Target, a DUF3168 domain-containing protein from Actinomycetes: MNTAREPFAHDAVLVLDPDGDENAPGGAITVALCGSWTHEPPCPLAPHHTRVHRHGSEVVLRLLFAADPADEPRVRRLVDDVLARGWGDTPEGSRTTWQLIESGPSPVDFAEQDHAQRLTRS

Starting antibody Fv: VH: QVQLVQSGGEVKKPGASVKVSCKASGYTLTRDIISWVRQAPGQGLEWMGWIIAYDGDTKYAQKVQGRVSMTIDTHTSTANMELRSLRSDDTAVYYCAKAILNPETLSLITDLGVWGQGTTVTVSS VL: DVVMTQSPLSLPVTLGQPASISCRSSQSLLHSDGFNYLSWFQQRPGQSPRRLIYKASYQSSGVPDRFSGSGSGTDFTLKISRVEAEDVGVYYCMQSLQPPYTFGGGTKVEIK

Backbone model:
């Protein structure tokens, strides 16, 4: 048991199929990090929050997550790998596909500090 | 997959100009920064400059300043680099490579993560 | 301009053994956002460069785990934990803190 989690941010840019669910990539991330989107919190590896914004055919995904700093590289690899896979299912069972354009680490914004700190205590 | 596909190789005489194109496939270049990097035979990599797709703003390396023009056509998703007044030491493979800005923070997500296949430009008399 | 100095210039390696490449910058690459703007690229013969590591220590997607980056400020290292035959090529560091972006001179990795 330790409470040495630190906050991190990760950004991605995706191109979704025209009728795709913009929330499917976030769901795929949750499955990759926590084992199942039907599994109730908390996520032992990395408590997290995903925000999406659609710009035409592109979706910008911002992930805030809390993790032991030693686990940060593993969390980012799991996220990048599932996004590169290029699909995710909704709870209703429909599949959304996308093309990953780019992803990578980013700093936690000043405005996000309170939310990020709450994730470290989850 | 996002790919950058470049125009074919060229042979030029000193004093001529060359234009190398770089077409993005898979989506429109609306937020990208396209960098151009060259590599002379047997040598390392040299950054030549960039162009920001959103507003067409450019930055050129001092060594090529005044001889280079970079443009981007977002409707065709094609970046072009023109190098004028060619010299023999401009013989190189020319690469385009891209980075993407986060549209909300304007910070770079990655640097030079996707590269074109390269275009060989040979300058000889 | 930020000068990037790599060592060694040539690195003969034994399969299965670790290898290390050093990169030093003439000024700090640490940005006020907390990241070091240093990337590592691999270029196999006849191919375009491939980014292995960005922001000093973050592995690009699809890059084998045996590649890792470390360092901060002016001193950076690329490590290969167990060299494989496919790792032959020239490795470059690059700073992207400020234009002009500048590359190290390259390190040629060969199997001995």
């Amino acid at each position: 048991m330790n409470t040495a989690r630190e906050p991190f941010a990760h950004d991605a840019v995706l191109v979704l199929d025209p009728d795709g669910d913009e929330n499917a990539p976030g769901g795929a991330i949750t499955v990759a990090l926590c084992g199942s989107w039907t599994h109730e919190p908390p996520c032992p590896l990395a408590p997290h929050h995903t925000r999406v914004h659609r710009h035409g055919s592109e979706v910008v995904l911002r992930l805030l997550f809390a993790a032991d700093p030693a686990d940060e590289p593993r969390v980012r690899r799991l996220v990048d790998d599932v996004l590169a896979r290029g699909w995710g299912d909704t709870p209703e069972g429909s599949r959304t596909t996308w093309q990953l354009i780019e992803s990578g680490p980013s700093p936690v914004d000043f405005a996000e500090q309170d939310h990020a700190q709450r994730l470290t205590r989850s | 997959q996002v790919q950058l596909v470049q125009s074919g190789g060229e042979v030029k005489k000193p004093g001529a100009s060359v234009k190398v194109s770089c077409k993005a496939s898979g989506y429109t270049l609306t937020r990208d920064i396209i960098s151009w990097v060259r590599q002379a035979p047997g040598q390392g990599l040299e950054w030549m400059g960039w162009i920001i797709a959103y507003d067409g703003d450019t930055k050129y390396a001092q060594k090529v300043q005044g001889r280079v023009s970079m443009t981007i056509d977002t409707h065709t998703s094609t970046a072009n680099m023109e190098l004028r007044s060619l010299r023999s030491d401009d013989t190189a493979v020319y690469y385009c490579a891209k980075a993407i800005l986060n549209p909300e923070t304007l910070s770079l997500i990655t640097d030079l993560g996707v590269w074109g296949q390269g275009t060989t430009v040979t300058v000889s008399s | 301009d930020v000068v990037m100095t790599q060592s060694p210039l040539s690195l003969p390696v034994t399969l299965g053994q670790p290898a290390s490449i050093s990169c030093r910058s003439s000024q700090s690459l640490l940005h006020s956002d907390g990241f070091n703007y240093l990337s590592w690229f691999q270029q196999r013969p006849g191919q375009s460069p491939r980014r292995l590591i960005y922001k000093a220590s973050y592995q690009s997607s699809g890059v084998p785990d045996r590649f890792s980056g470390s360092g901060s400020g002016t001193d950076f290292t690329l490590k290969i934990s167990r060299v494989e035959a496919e790792d032959v090529g020239v490795y470059y560091c690059m700073q992207s803190l400020q234009p002009p972006y500048t590359f190290g001179g390259g390190t040629k990795v060969e199997i001995k």

The site spanned the target's strands, an adjoining loop and a helix. The heavy chain (HC) met strand residues, including target D11, V13, R51, E58 and E102. The light chain (LC) covered target G104 to P107 and reached the helix at E72, R76 and R77. Numbering is sequential along each chain, and residues not marked HC or LC belong to the target. All structures and changes in binding were computed, not measured. Each design was compared with the reference, the best sequence up to that point.

The first design combined HC T30G with LC K55D. The threonine had grazed E58, and the lysine had hydrogen-bonded to the P105 backbone. Predicted binding deteriorated sharply against the starting sequence, and no reliable complex emerged. Aspartate cannot donate the lysine's hydrogen bond, a possible cause, although neither swap was tested alone.

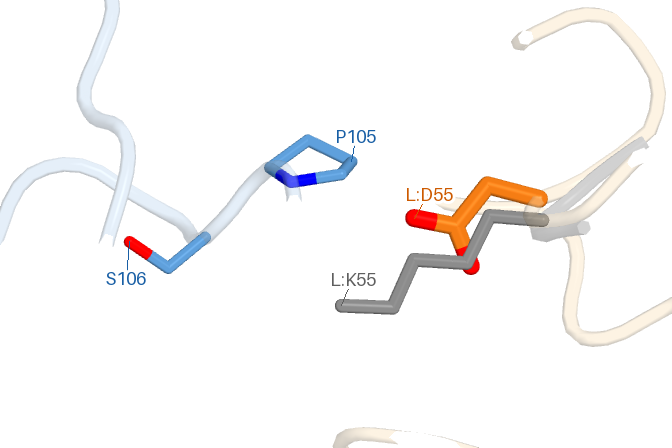
LC K55D is overlaid on the reference pose, with the old side chain gray, the new one orange and target P105 and S106 blue. These views use one predicted model apiece and draw its polar contacts as dashes; a bond that most other predictions lack is treated as absent in the text.

HC G26F/S107Y was examined next. The glycine had brushed Q99, while the serine, in CDR-H3, had no lasting contact. Modelled binding was enhanced, and this design became the reference. HC Y107 lay against P107 and D109, whereas HC F26 only skimmed V15 and S57. Aromatic rings pack well on proline, so the tyrosine plausibly contributed, but the swaps were not separated.

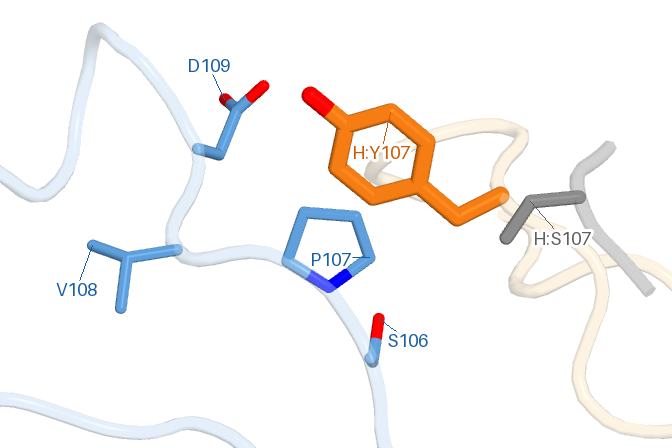
HC S107Y is shown with target S106, P107, V108 and D109.

HC T105Q with LC F35L/K55L replaced a threonine touching R62 and D109, a phenylalanine covering P105 to P107, and the lysine bonded to P105. With these swaps, binding was expected to weaken greatly, and the reference stood. The antibody could not be placed with confidence. Leucine offers neither a flat ring nor a side-chain donor, which may have loosened the hold on this stretch.

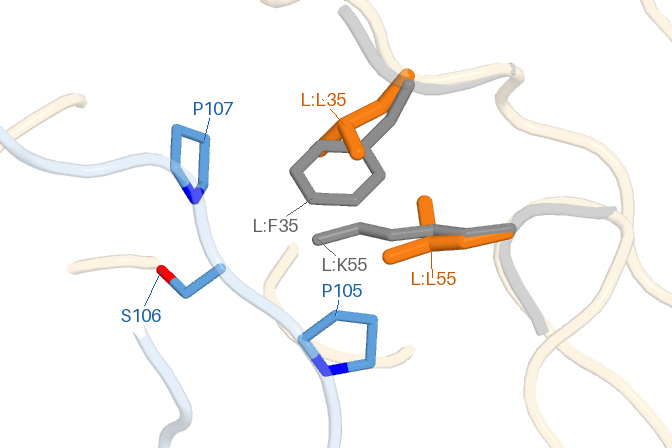
LC F35L/K55L is overlaid on the reference pose beside target P105, S106 and P107.

HC I100V/I109H altered two CDR-H3 isoleucines, both resting on V13 and the latter also on D11 and A12. This form was predicted to perform far worse than the reference and was dropped. No dependable structure resulted, but a polar imidazole may have fitted poorly where isoleucine had lain along the strand.

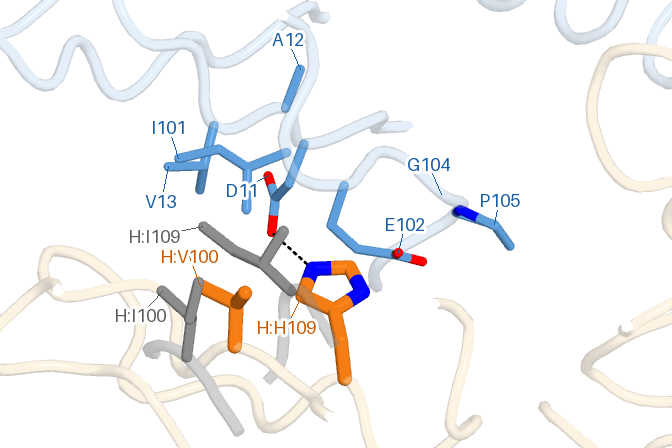
HC I100V/I109H is shown near target D11, A12, V13 and E102.

HC F26G/E104N/I109L changed the phenylalanine skimming V15 and S57, a glutamate bonded to R51 and H53, and the isoleucine on D11 to V13. In the model, the variant bound far worse, and it was not kept. HC N104 lost the salt bridge to R51, HC L109 retained only D11, and HC G26 again brushed Q99. Lost charge pairing and thinner packing were both plausible causes.

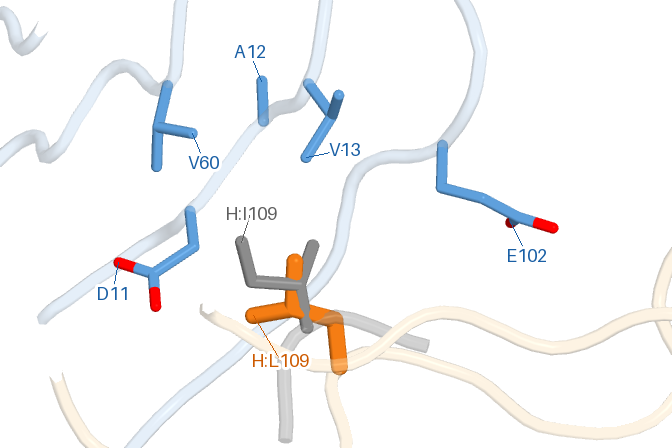
HC I109L is shown with target D11, A12, V13, V60 and E102.

HC Y107K/T110D with LC F35N was then assessed. The two aromatic residues had together covered P105 to P107 and D109, and the threonine had hydrogen-bonded to E102. The binder was computed to underperform the reference by a wide margin and was discarded. Its placement was uncertain. Removing both rings and setting a carboxylate beside E102 could each have been costly.

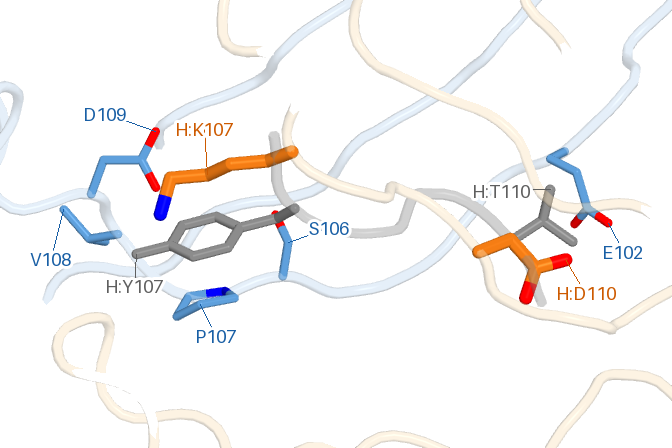
HC Y107K/T110D is shown with target E102 and S106 to D109.

In HC T30H/T110N with LC K55I, the first threonine had lacked a stable partner, the second had bonded to E102, and the lysine to P105. Predicted binding fell steeply, leaving the reference unchanged. No trustworthy pose was found. Like the earlier replacements of LC K55, isoleucine removed a hydrogen-bond donor, though other swaps accompanied that loss every time.

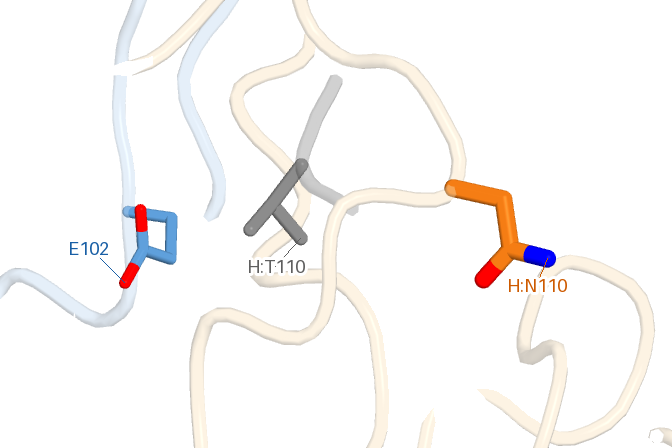
HC T110N is overlaid on the reference pose beside target E102.

The next design carried HC Y27N/G113L. The CDR-H1 tyrosine had rested on E58 and I101, and the glycine had just reached E102. Modelled binding was diminished, and the reference was retained. HC L113 packed against I101 and E102, but HC N27 only grazed E58. The LC gained bonds to E102 and S103, while LC Y58 let go of the helix. The new contacts apparently did not repay the losses.

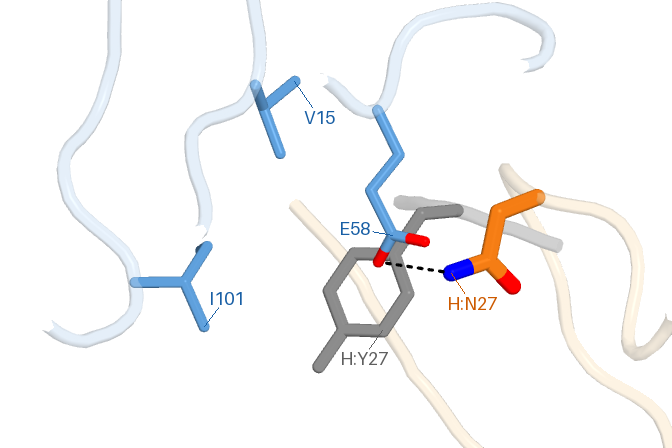
HC Y27N is shown with target V15, E58 and I101.

HC I100S replaced an isoleucine that sat on V13. With this single swap, binding was expected to strengthen, and the design became the reference. The serine scarcely reached V13, while HC N102 gained packing on D11. A small polar side chain may have let CDR-H3 settle better near the target's acidic residues, although the contacts explained little.

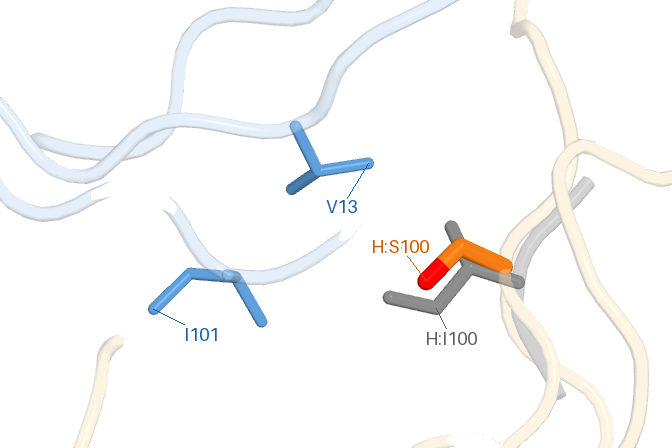
HC I100S is shown with target V13 and I101.

HC P103R/E104D/T105H changed consecutive CDR-H3 residues. The proline had touched H53 and V60, the glutamate had paired with R51, and the threonine had met R62 and D109. This form performed far worse than the reference in the prediction and was set aside. No convincing complex was obtained. The shorter aspartate may have fallen short of R51, and arginine added positive charge near a basic patch.

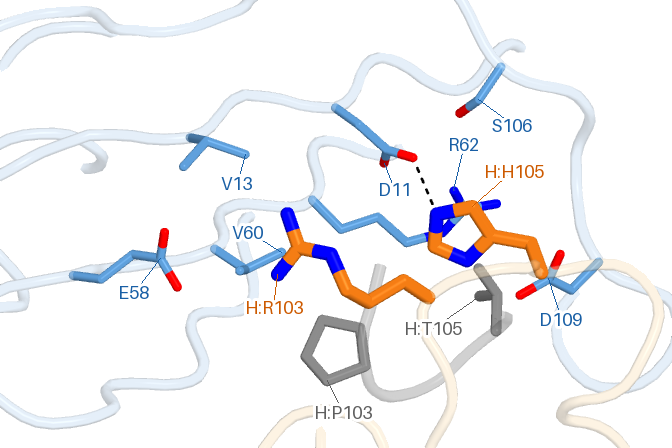
HC P103R/T105H is shown near target E58, V60, R62 and D109.

HC T30I/D55N/T110S changed a threonine that by now touched target H55, a CDR-H2 aspartate without a steady partner, and a threonine lying against E102. The variant was predicted to bind better and became the reference. HC I30 kept the histidine contact, HC N55 stayed unengaged, and HC S110 made a hydrogen bond to E102 that the preceding reference lacked. That bond may have helped, but no swap was isolated.

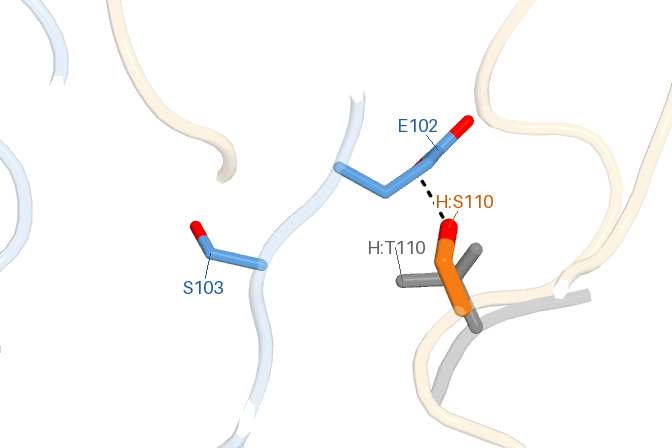
HC T110S is shown with target E102 and S103.

HC P103L/V114K was assessed next. The proline had contacted H53 and V60, and the valine I101 and E102. The binder outperformed the reference in the model and replaced it. HC L103 held no steady contact and HC K114 only brushed I101 and E102, so local packing did not explain the gain. The benefit may have been indirect, since HC T28 gained a backbone hydrogen bond to E58 and HC R31 reached V13.

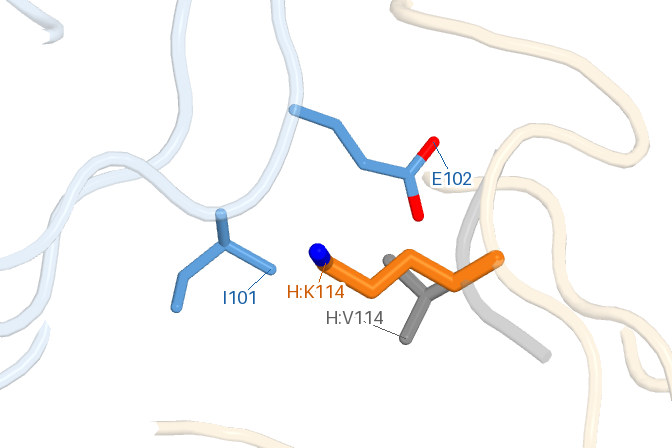
HC V114K is shown with target I101 and E102.

HC Y107R/K114V exchanged the tyrosine that lay on P107 and hydrogen-bonded to D109, and the lysine at the edge of I101 and E102. Predicted binding deteriorated greatly, and the reference stood. HC R107 kept P107 and formed a salt bridge with D109, but came close to the like-charged R62. HC V114 had no stable contact, and HC T28 lost its hold on E58. Repulsion and those lost bonds may have outweighed the new ion pair.

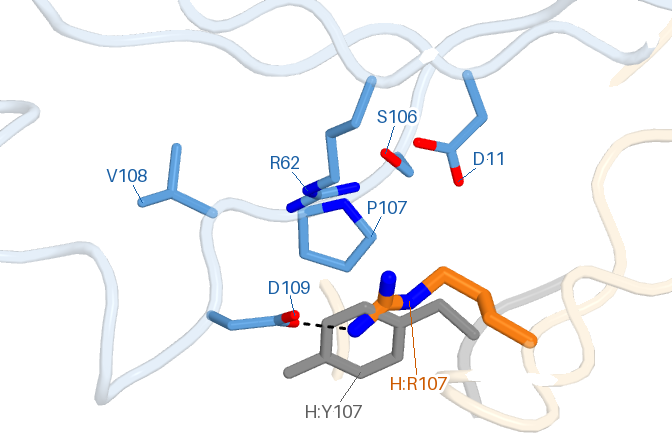
HC Y107R is shown near target R62, P107 and D109.

HC I30F/K98E/D111S replaced the isoleucine on H55, a lysine salt-bridged to E102, and an aspartate without a lasting target contact. Computed binding was greatly diminished, and the swaps were not kept. The pose was unresolved, but reversing the charge opposite E102 would probably have turned attraction into repulsion.

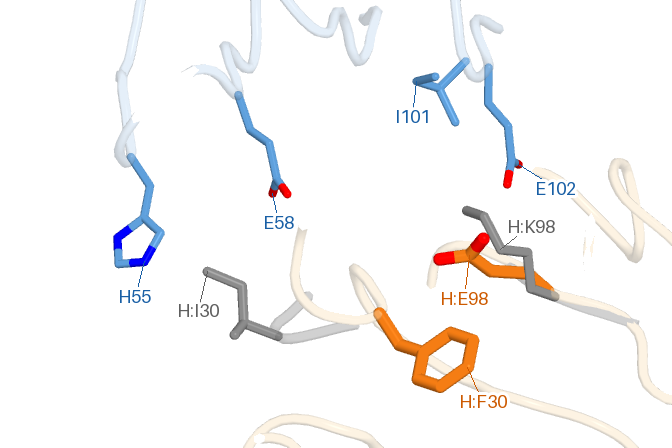
HC I30F/K98E is overlaid on the reference pose with target H55, E58, I101 and E102.

The best design overall carried HC G26F/T30I/D55N/I100S/P103L/S107Y/T110S/V114K with the LC unchanged. It was predicted to bind far better than the start, and its interface was modelled with confidence.

Final sequence: VH: QVQLVQSGGEVKKPGASVKVSCKASFYTLIRDIISWVRQAPGQGLEWMGWIIAYNGDTKYAQKVQGRVSMTIDTHTSTANMELRSLRSDDTAVYYCAKASLNLETLYLISDLGKWGQGTTVTVSS VL: DVVMTQSPLSLPVTLGQPASISCRSSQSLLHSDGFNYLSWFQQRPGQSPRRLIYKASYQSSGVPDRFSGSGSGTDFTLKISRVEAEDVGVYYCMQSLQPPYTFGGGTKVEIK

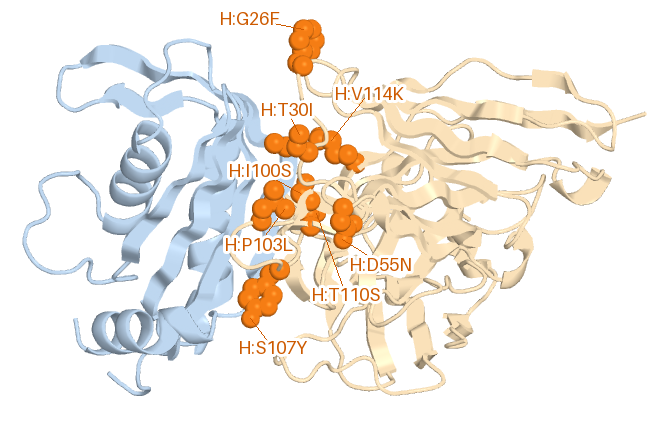
The final complex is shown with the target pale blue, the binder pale orange and the side chains that differ from the start as orange spheres.

The predictions favored aromatic cover over target P105 to D109, supplied by LC F35, LC Y54 and HC Y107, with LC K55 donating to the P105 backbone and LC Y58 bonding to E72. On the strands they favored complementary charges: HC R31 opposite E58, HC E104 opposite R51, and HC K98 opposite E102. Small polar side chains added hydrogen bonds, from HC S100 and HC S110 to E102, HC T28 to E58, and HC N102 to D11. HC I30 and HC I109 provided aliphatic packing.

The predictions disfavored designs that removed contacting aromatic rings or the LC K55 donor, shortened HC E104, replaced HC I109, or put acids near E102 or positive charge near R62. These cautions are inferences from combined swaps, since only HC I100S was tested alone.